A protein surface that mixes charged side chains, greasy patches and exposed backbone poses an awkward chemical problem. A binder gains by covering the nonpolar parts, but every polar group it takes out of water needs a new partner. The site considered here, on a helix-turn-helix protein from Alicyclobacillus, is such a surface, with aspartates and a lysine lying among leucine, proline and phenylalanine. The binder is a nanobody (VHH).

The target sequence, which may be one domain of the protein, is: MKLSLNVPVVKQFMQKKGWNERDLARHMGISYTTVYRAMRGQRGVGGLFVKKLMCVVGGDLALDDVVIDVTLLPGGNEIQDKG

The starting nanobody is: EVQLQASGGGLVQAGGSLRLSCAASGRTEGIFTVAWFRQAPGKEREFVTAIRWLGVRTSYTDSVKGRFTISRDNAKNTVYLEMNSLKPEDTAVYYCATDLSLRSRISTSESDYDYWGQGTQVTVSS

All structures and binding effects described here are computed rather than measured. Residues are numbered sequentially along each chain, not by an antibody scheme.

At the start, all three of the nanobody's binding loops reach the target. In CDR1, I31 makes a backbone hydrogen bond to target Q12, and F32 rests on target L61. In CDR2, R52 and R57 form salt bridges with target D65, L54 covers target P8 and Q12, and V56 meets target I68 and I79. In CDR3, L100 makes a backbone hydrogen bond to target K16, L102 lies against target F13, K16 and D60, and the main chain of R103 and S104 pairs with that of target D60. Each variant is built on the best design so far, called the parent, and is compared with it.

The first variant changes R to F at position 57 of the binder, and it is predicted to be a far poorer binder than the parent. The arginine lies against target D64 and pairs its positive charge with target D65. With phenylalanine there, the nanobody cannot be placed on the target with confidence, so there are no new contacts to read. The likely cause is that an uncharged ring offers bulk but nothing to complement these acidic neighbors.

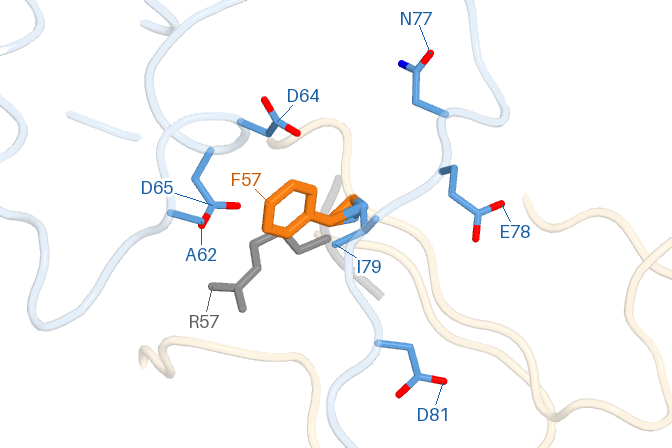
R to F at binder position 57, with the old side chain in gray, the new one in orange and target residues, including D64 and D65, in blue. Throughout, dashed lines are the polar contacts of just the one model drawn; a bond that most other predictions lack is treated as absent in the text.

With F to D at position 32, modelled binding falls far below the parent's. The binder's phenylalanine makes a nonpolar contact with target L61, whereas the aspartate variant yields no reliable complex. A carboxylate is costly to take out of water, and a leucine cannot repay that cost, which probably explains the loss.

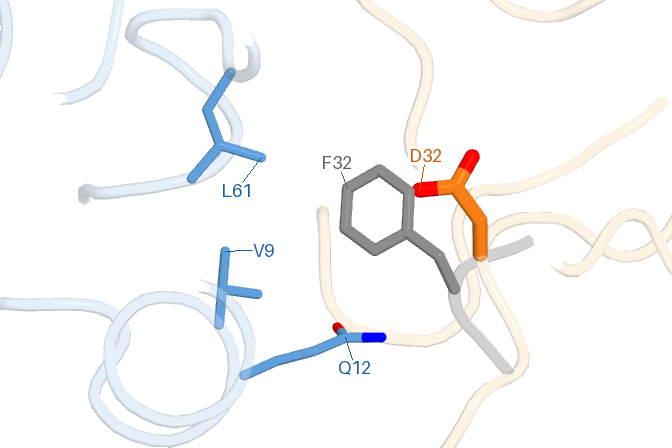
F to D at binder position 32, beside target V9, Q12 and L61.

A variant combining E to D at position 29 with L to N at position 54 is expected to bind about as strongly as the parent. Binder residue 29 only grazes target Q12 in either form. At binder position 54, asparagine keeps the contact with target P8, gives up the one with Q12 and adds a backbone hydrogen bond to N6. Elsewhere, binder F32 gains contact with target V9 and binder L102 with target L61, while the hydrogen bonds from binder L100 to target K16 and binder R103 to target D60 disappear. Gains and losses appear to cancel, and neither mutation is kept.

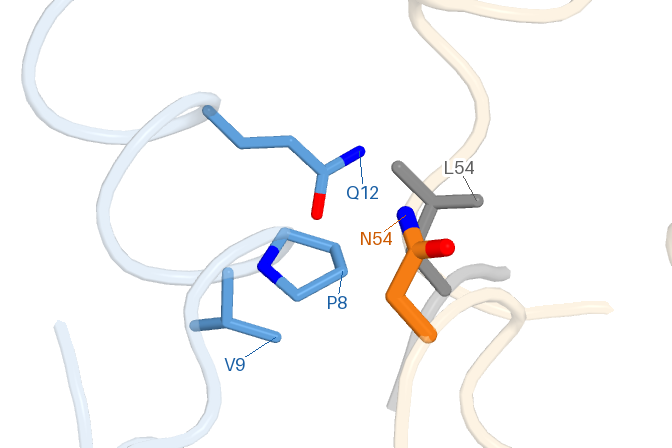
L to N at binder position 54, near target P8, V9 and Q12.

Changing R to L at position 52 gives what is predicted to be a much weaker binder. Leucine cannot replace the arginine's salt bridge to target D65, and no dependable binding arrangement emerges. Binder R57 is still present, which suggests that the two arginines do not simply stand in for each other.

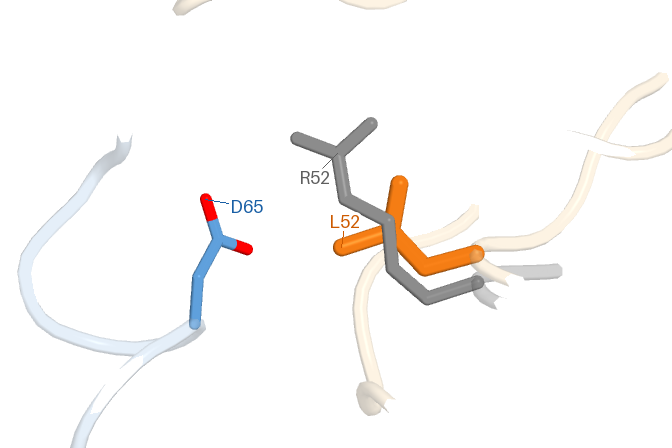
R to L at binder position 52, with target D65.

The variant with R to K at position 52 and L to M at position 54 greatly underperforms the parent in computed binding. The original residues bridge to target D65 and cover target P8 and Q12, but the placement of their replacements is uncertain. Lysine keeps the charge while lacking arginine's reach and its flat array of hydrogen bond donors. That makes it a plausible culprit, although the methionine may share the blame.

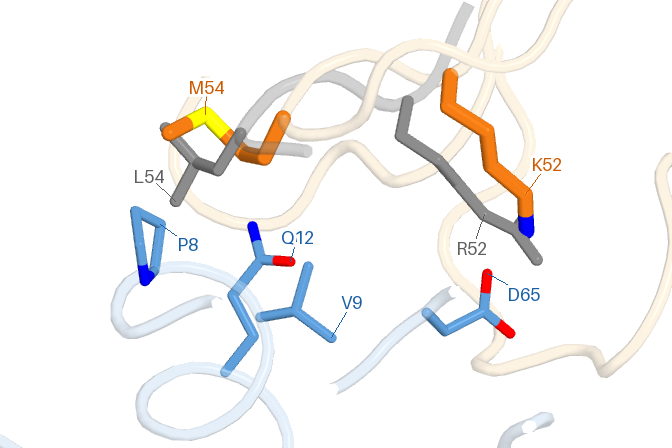
R to K at binder position 52 and L to M at position 54, with target P8, V9, Q12 and D65.

With R to G at position 103 and S to A at position 104, the nanobody is predicted to bind more strongly than the parent. Binder G103 retains the main-chain hydrogen bond to target D60, which needs no side chain. Binder A104 still touches target L61 and A62, but its backbone now bonds to target G59 instead of D60, and it sits against G59 as well. Binder G30 also gains a backbone hydrogen bond to target K16. A methyl group may suit this nonpolar spot better than a hydroxyl, and glycine may let the loop settle, but the two effects cannot be separated. Both mutations pass into the new parent.

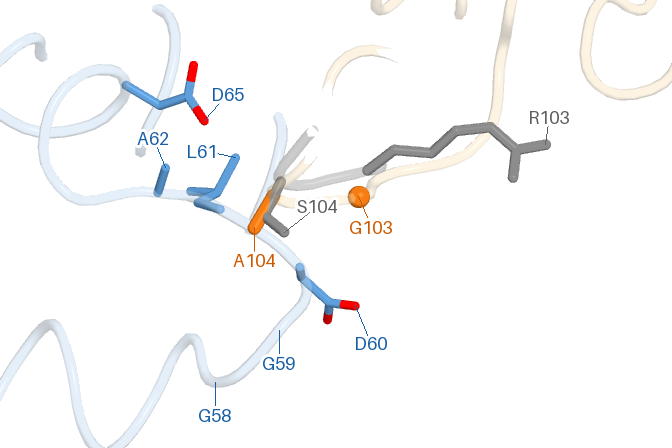
R to G at binder position 103 and S to A at position 104, beside target G59, D60, L61 and A62.

Changing L to F at position 54 yields a better predicted binder than this new parent. Like leucine, the ring covers target P8 and Q12, and the residue adds a backbone hydrogen bond to target N6. The nanobody shifts on the surface: its E29 gains a backbone hydrogen bond to target Q12 and its L102 reaches that same residue, while its G30 and L100 lose their bonds to target K16. Aromatic rings often stack well against proline, which may be the advantage, since the asparagine variant also bonds to target N6 without a net gain. F54 is carried forward.

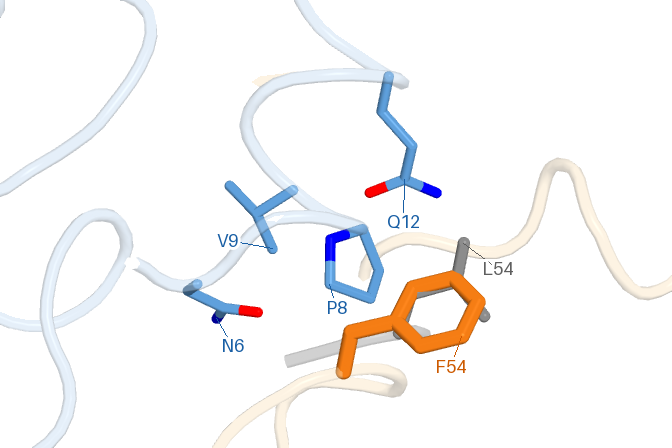
L to F at binder position 54, with target N6, P8, V9 and Q12.

For the variant with F to W at position 32 and A to L at position 104, computed binding trails the parent's by a wide margin. Both mutations enlarge side chains that already touch target L61, and no trustworthy complex results. Crowding around that leucine is a reasonable inference, though either mutation, or both, could be responsible.

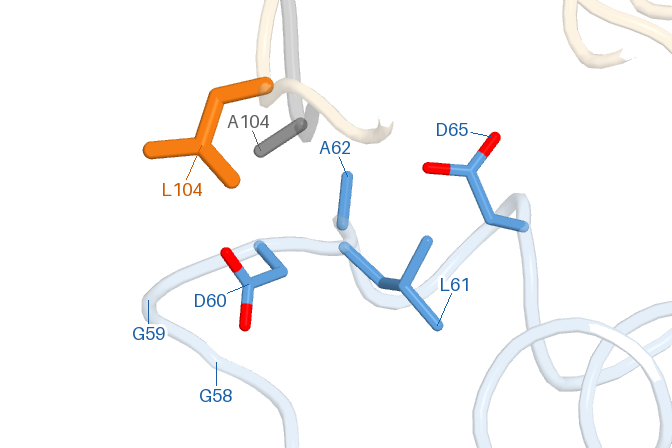
A to L at binder position 104, facing target residues that include G59, L61 and A62.

A variant with I to T at position 31 is expected to bind far less strongly than the parent. The binder's isoleucine makes a backbone hydrogen bond to target Q12, and the threonine version has no well-defined position on the target. Threonine could in principle make the same bond, so the contacts do not explain this result. The isoleucine side chain may help hold CDR1 in shape.

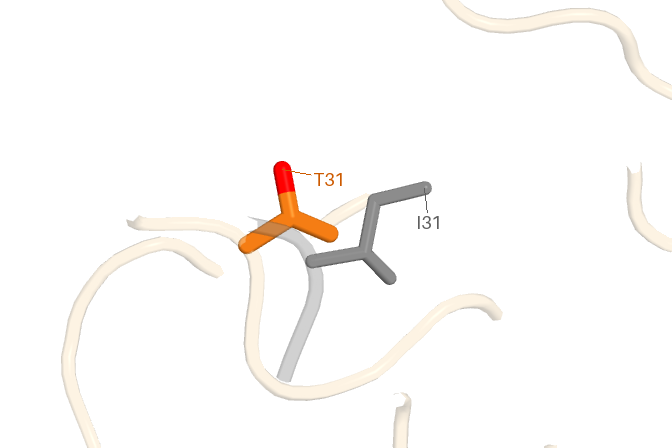
I to T at binder position 31, with no target residue close enough to be drawn.

Mutating G to A at position 55 makes a poorer predicted binder. The glycine only brushes target N6 and I68. With alanine, the nanobody moves, and the residue lightly touches target N6, D64 and D65 without gaining a firm contact. Glycine can adopt backbone angles that strain other residues, so the cost may lie in the shape of CDR2.

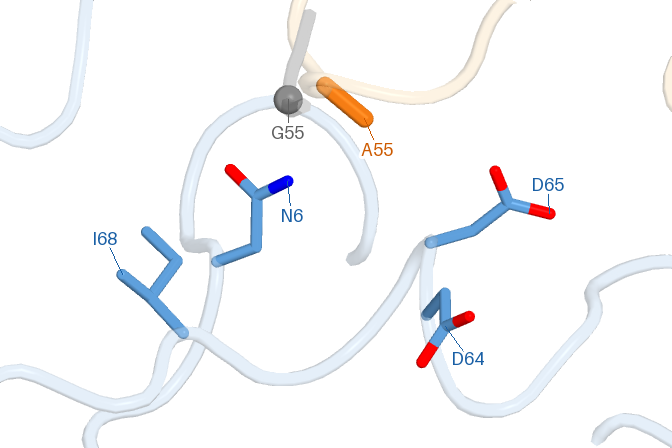
G to A at binder position 55, among target N6, D64, D65 and I68.

When R to K at position 52 comes with A to V at position 104, modelled binding falls far short of the parent's. The mutations affect both the salt bridge to target D65 and the fit against target G59, L61 and A62, and the resulting complex is too uncertain to interpret. Both variants containing this lysine fare badly, but neither tests it alone. Valine, which branches close to the backbone, could also crowd the target loop.

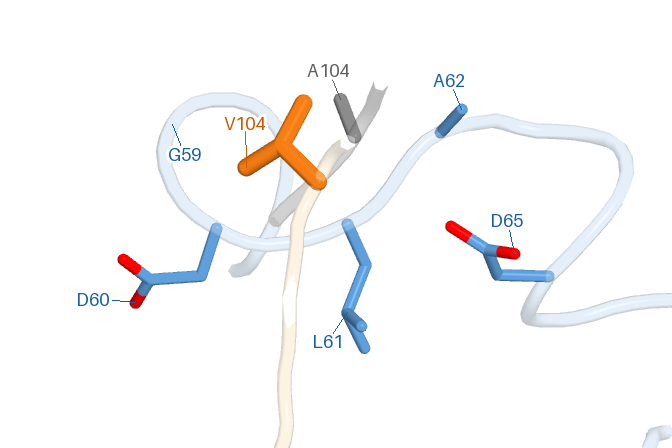
A to V at binder position 104, with target G59, D60, L61, A62 and D65.

With A to P at position 104, the nanobody is predicted to bind less strongly than the parent. Proline lies against target D60, L61 and A62, but the main-chain hydrogen bond to target G59 is gone, consistent with proline having no amide hydrogen to donate. The nanobody repositions, so that its V56 touches target I79 and its R57 lies against target D65 and forms a salt bridge with target D81. These additions apparently fail to make up for the lost backbone pairing.

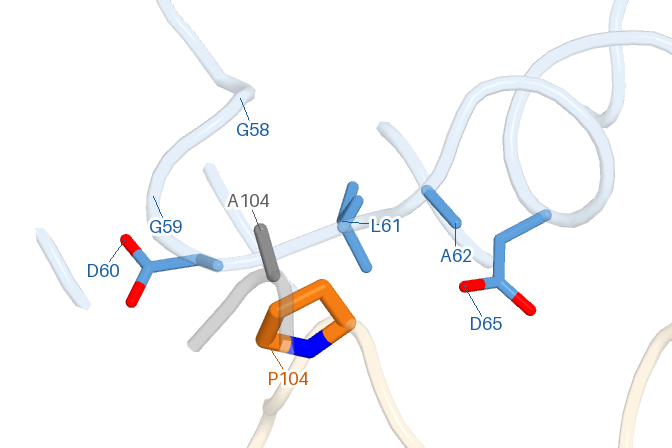
A to P at binder position 104, alongside target residues G58 to A62 and D65.

Together, V to F at position 56 and L to Y at position 102 produce a far poorer binder by prediction. In the parent, the valine meets target I68 and the leucine nestles among target Q12, F13, K16 and D60. With the two aromatic replacements, no convincing fit is found. One or both rings may be too large for the space, but this variant cannot tell them apart.

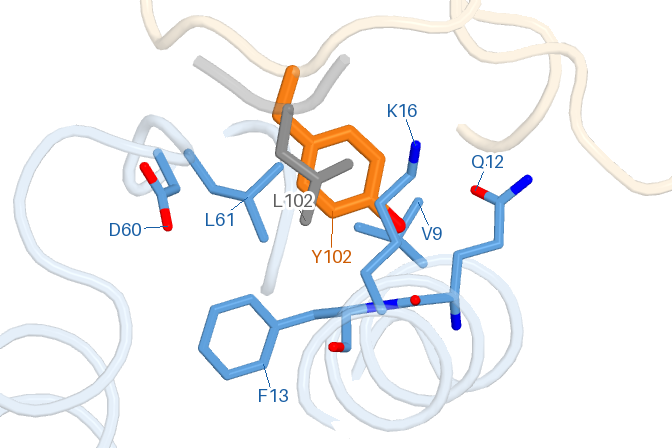
L to Y at binder position 102, with target residues including Q12, F13, K16 and D60.

The variant with A to G at position 104 greatly underperforms the parent in predicted binding. Removing the methyl group removes the snug contact with target G59, L61 and A62. The nanobody shifts, its backbone bond moves from target G59 to D60, and its R57 gains a salt bridge to target D64. Lost nonpolar contact is a likely cause, and adjacent glycines at binder positions 103 and 104 may also leave the loop too flexible.

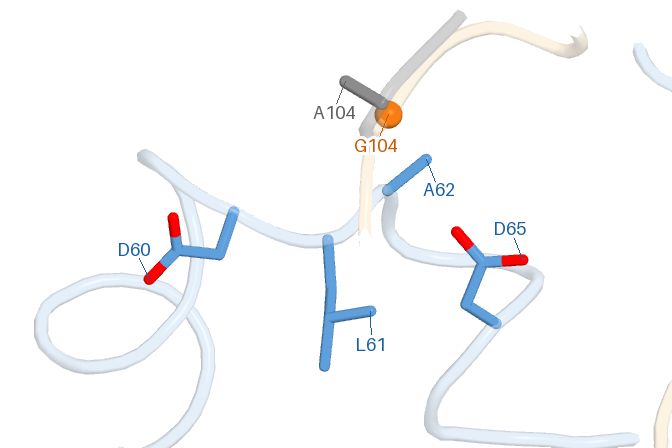
A to G at binder position 104, with the old binder laid onto the new pose beside target D60, L61, A62 and D65.

A variant with F to Y at position 54 is computed to bind about as strongly as the parent. Tyrosine covers target P8 and Q12 and keeps the backbone hydrogen bond to target N6, just as phenylalanine does. The shared ring seems to do the work, with the hydroxyl adding no evident contact. The parent keeps F54.

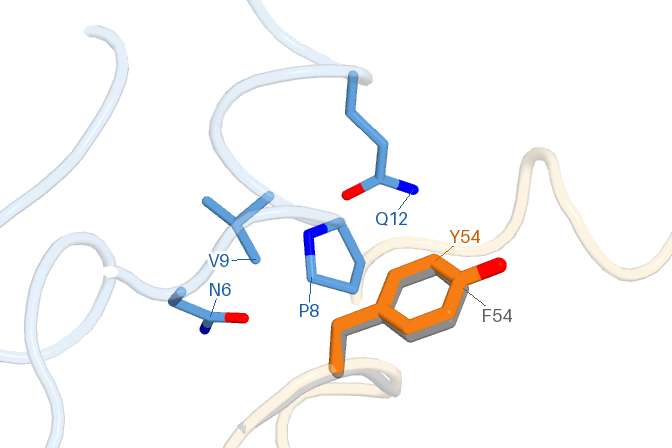
F to Y at binder position 54, next to target N6, P8, V9 and Q12.

Changing V to L at position 56 gives a better predicted binder than the parent. Both side chains rest on target I68, so the contacts alone do not account for the gain. Leucine reaches farther and may fit that nonpolar neighbor more closely. The mutation is kept.

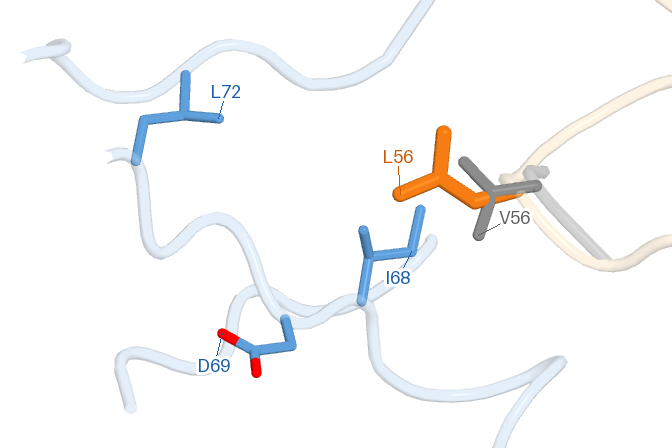
V to L at binder position 56, with target I68, D69 and L72.

This variant is the best design overall. It carries L to F at position 54, V to L at position 56, R to G at position 103 and S to A at position 104. It is predicted to bind far better than the starting nanobody, and its interface is modelled with confidence.

Its sequence is: EVQLQASGGGLVQAGGSLRLSCAASGRTEGIFTVAWFRQAPGKEREFVTAIRWFGLRTSYTDSVKGRFTISRDNAKNTVYLEMNSLKPEDTAVYYCATDLSLGARISTSESDYDYWGQGTQVTVSS

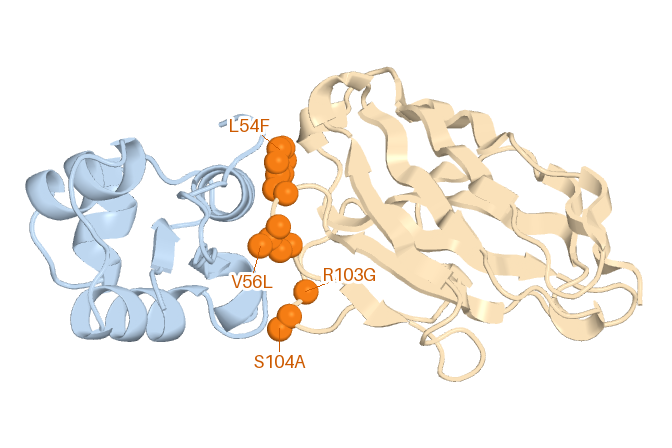
The whole final complex, with the target in pale blue, the binder in pale orange and the side chains that differ from the start as orange spheres.

Against this target, the predictions favor arginines at binder positions 52 and 57 to meet target D65, together with well-fitted nonpolar contacts. These are phenylalanine at binder position 32 on target L61, phenylalanine or tyrosine at 54 on target P8 and Q12, and leucine at 56 on target I68. Binder L102 stays against the target helix, although it is never varied alone. Along the target loop from G59 to A62, the predictions favor backbone pairing with small residues: glycine at binder position 103 together with alanine at 104, which offers both an amide hydrogen and a methyl group.

The predictions disfavor trading either arginine for a nonpolar residue, placing aspartate at binder position 32, and using glycine or proline at 104. Lysine at 52 and bulkier residues at 32, 102 and 104 are suspect, as are methionine at 54 and phenylalanine at 56, but only on the evidence of paired mutations. Binder I31 and G55 also appear best left in place, even though neither makes a substantial side-chain contact with the target.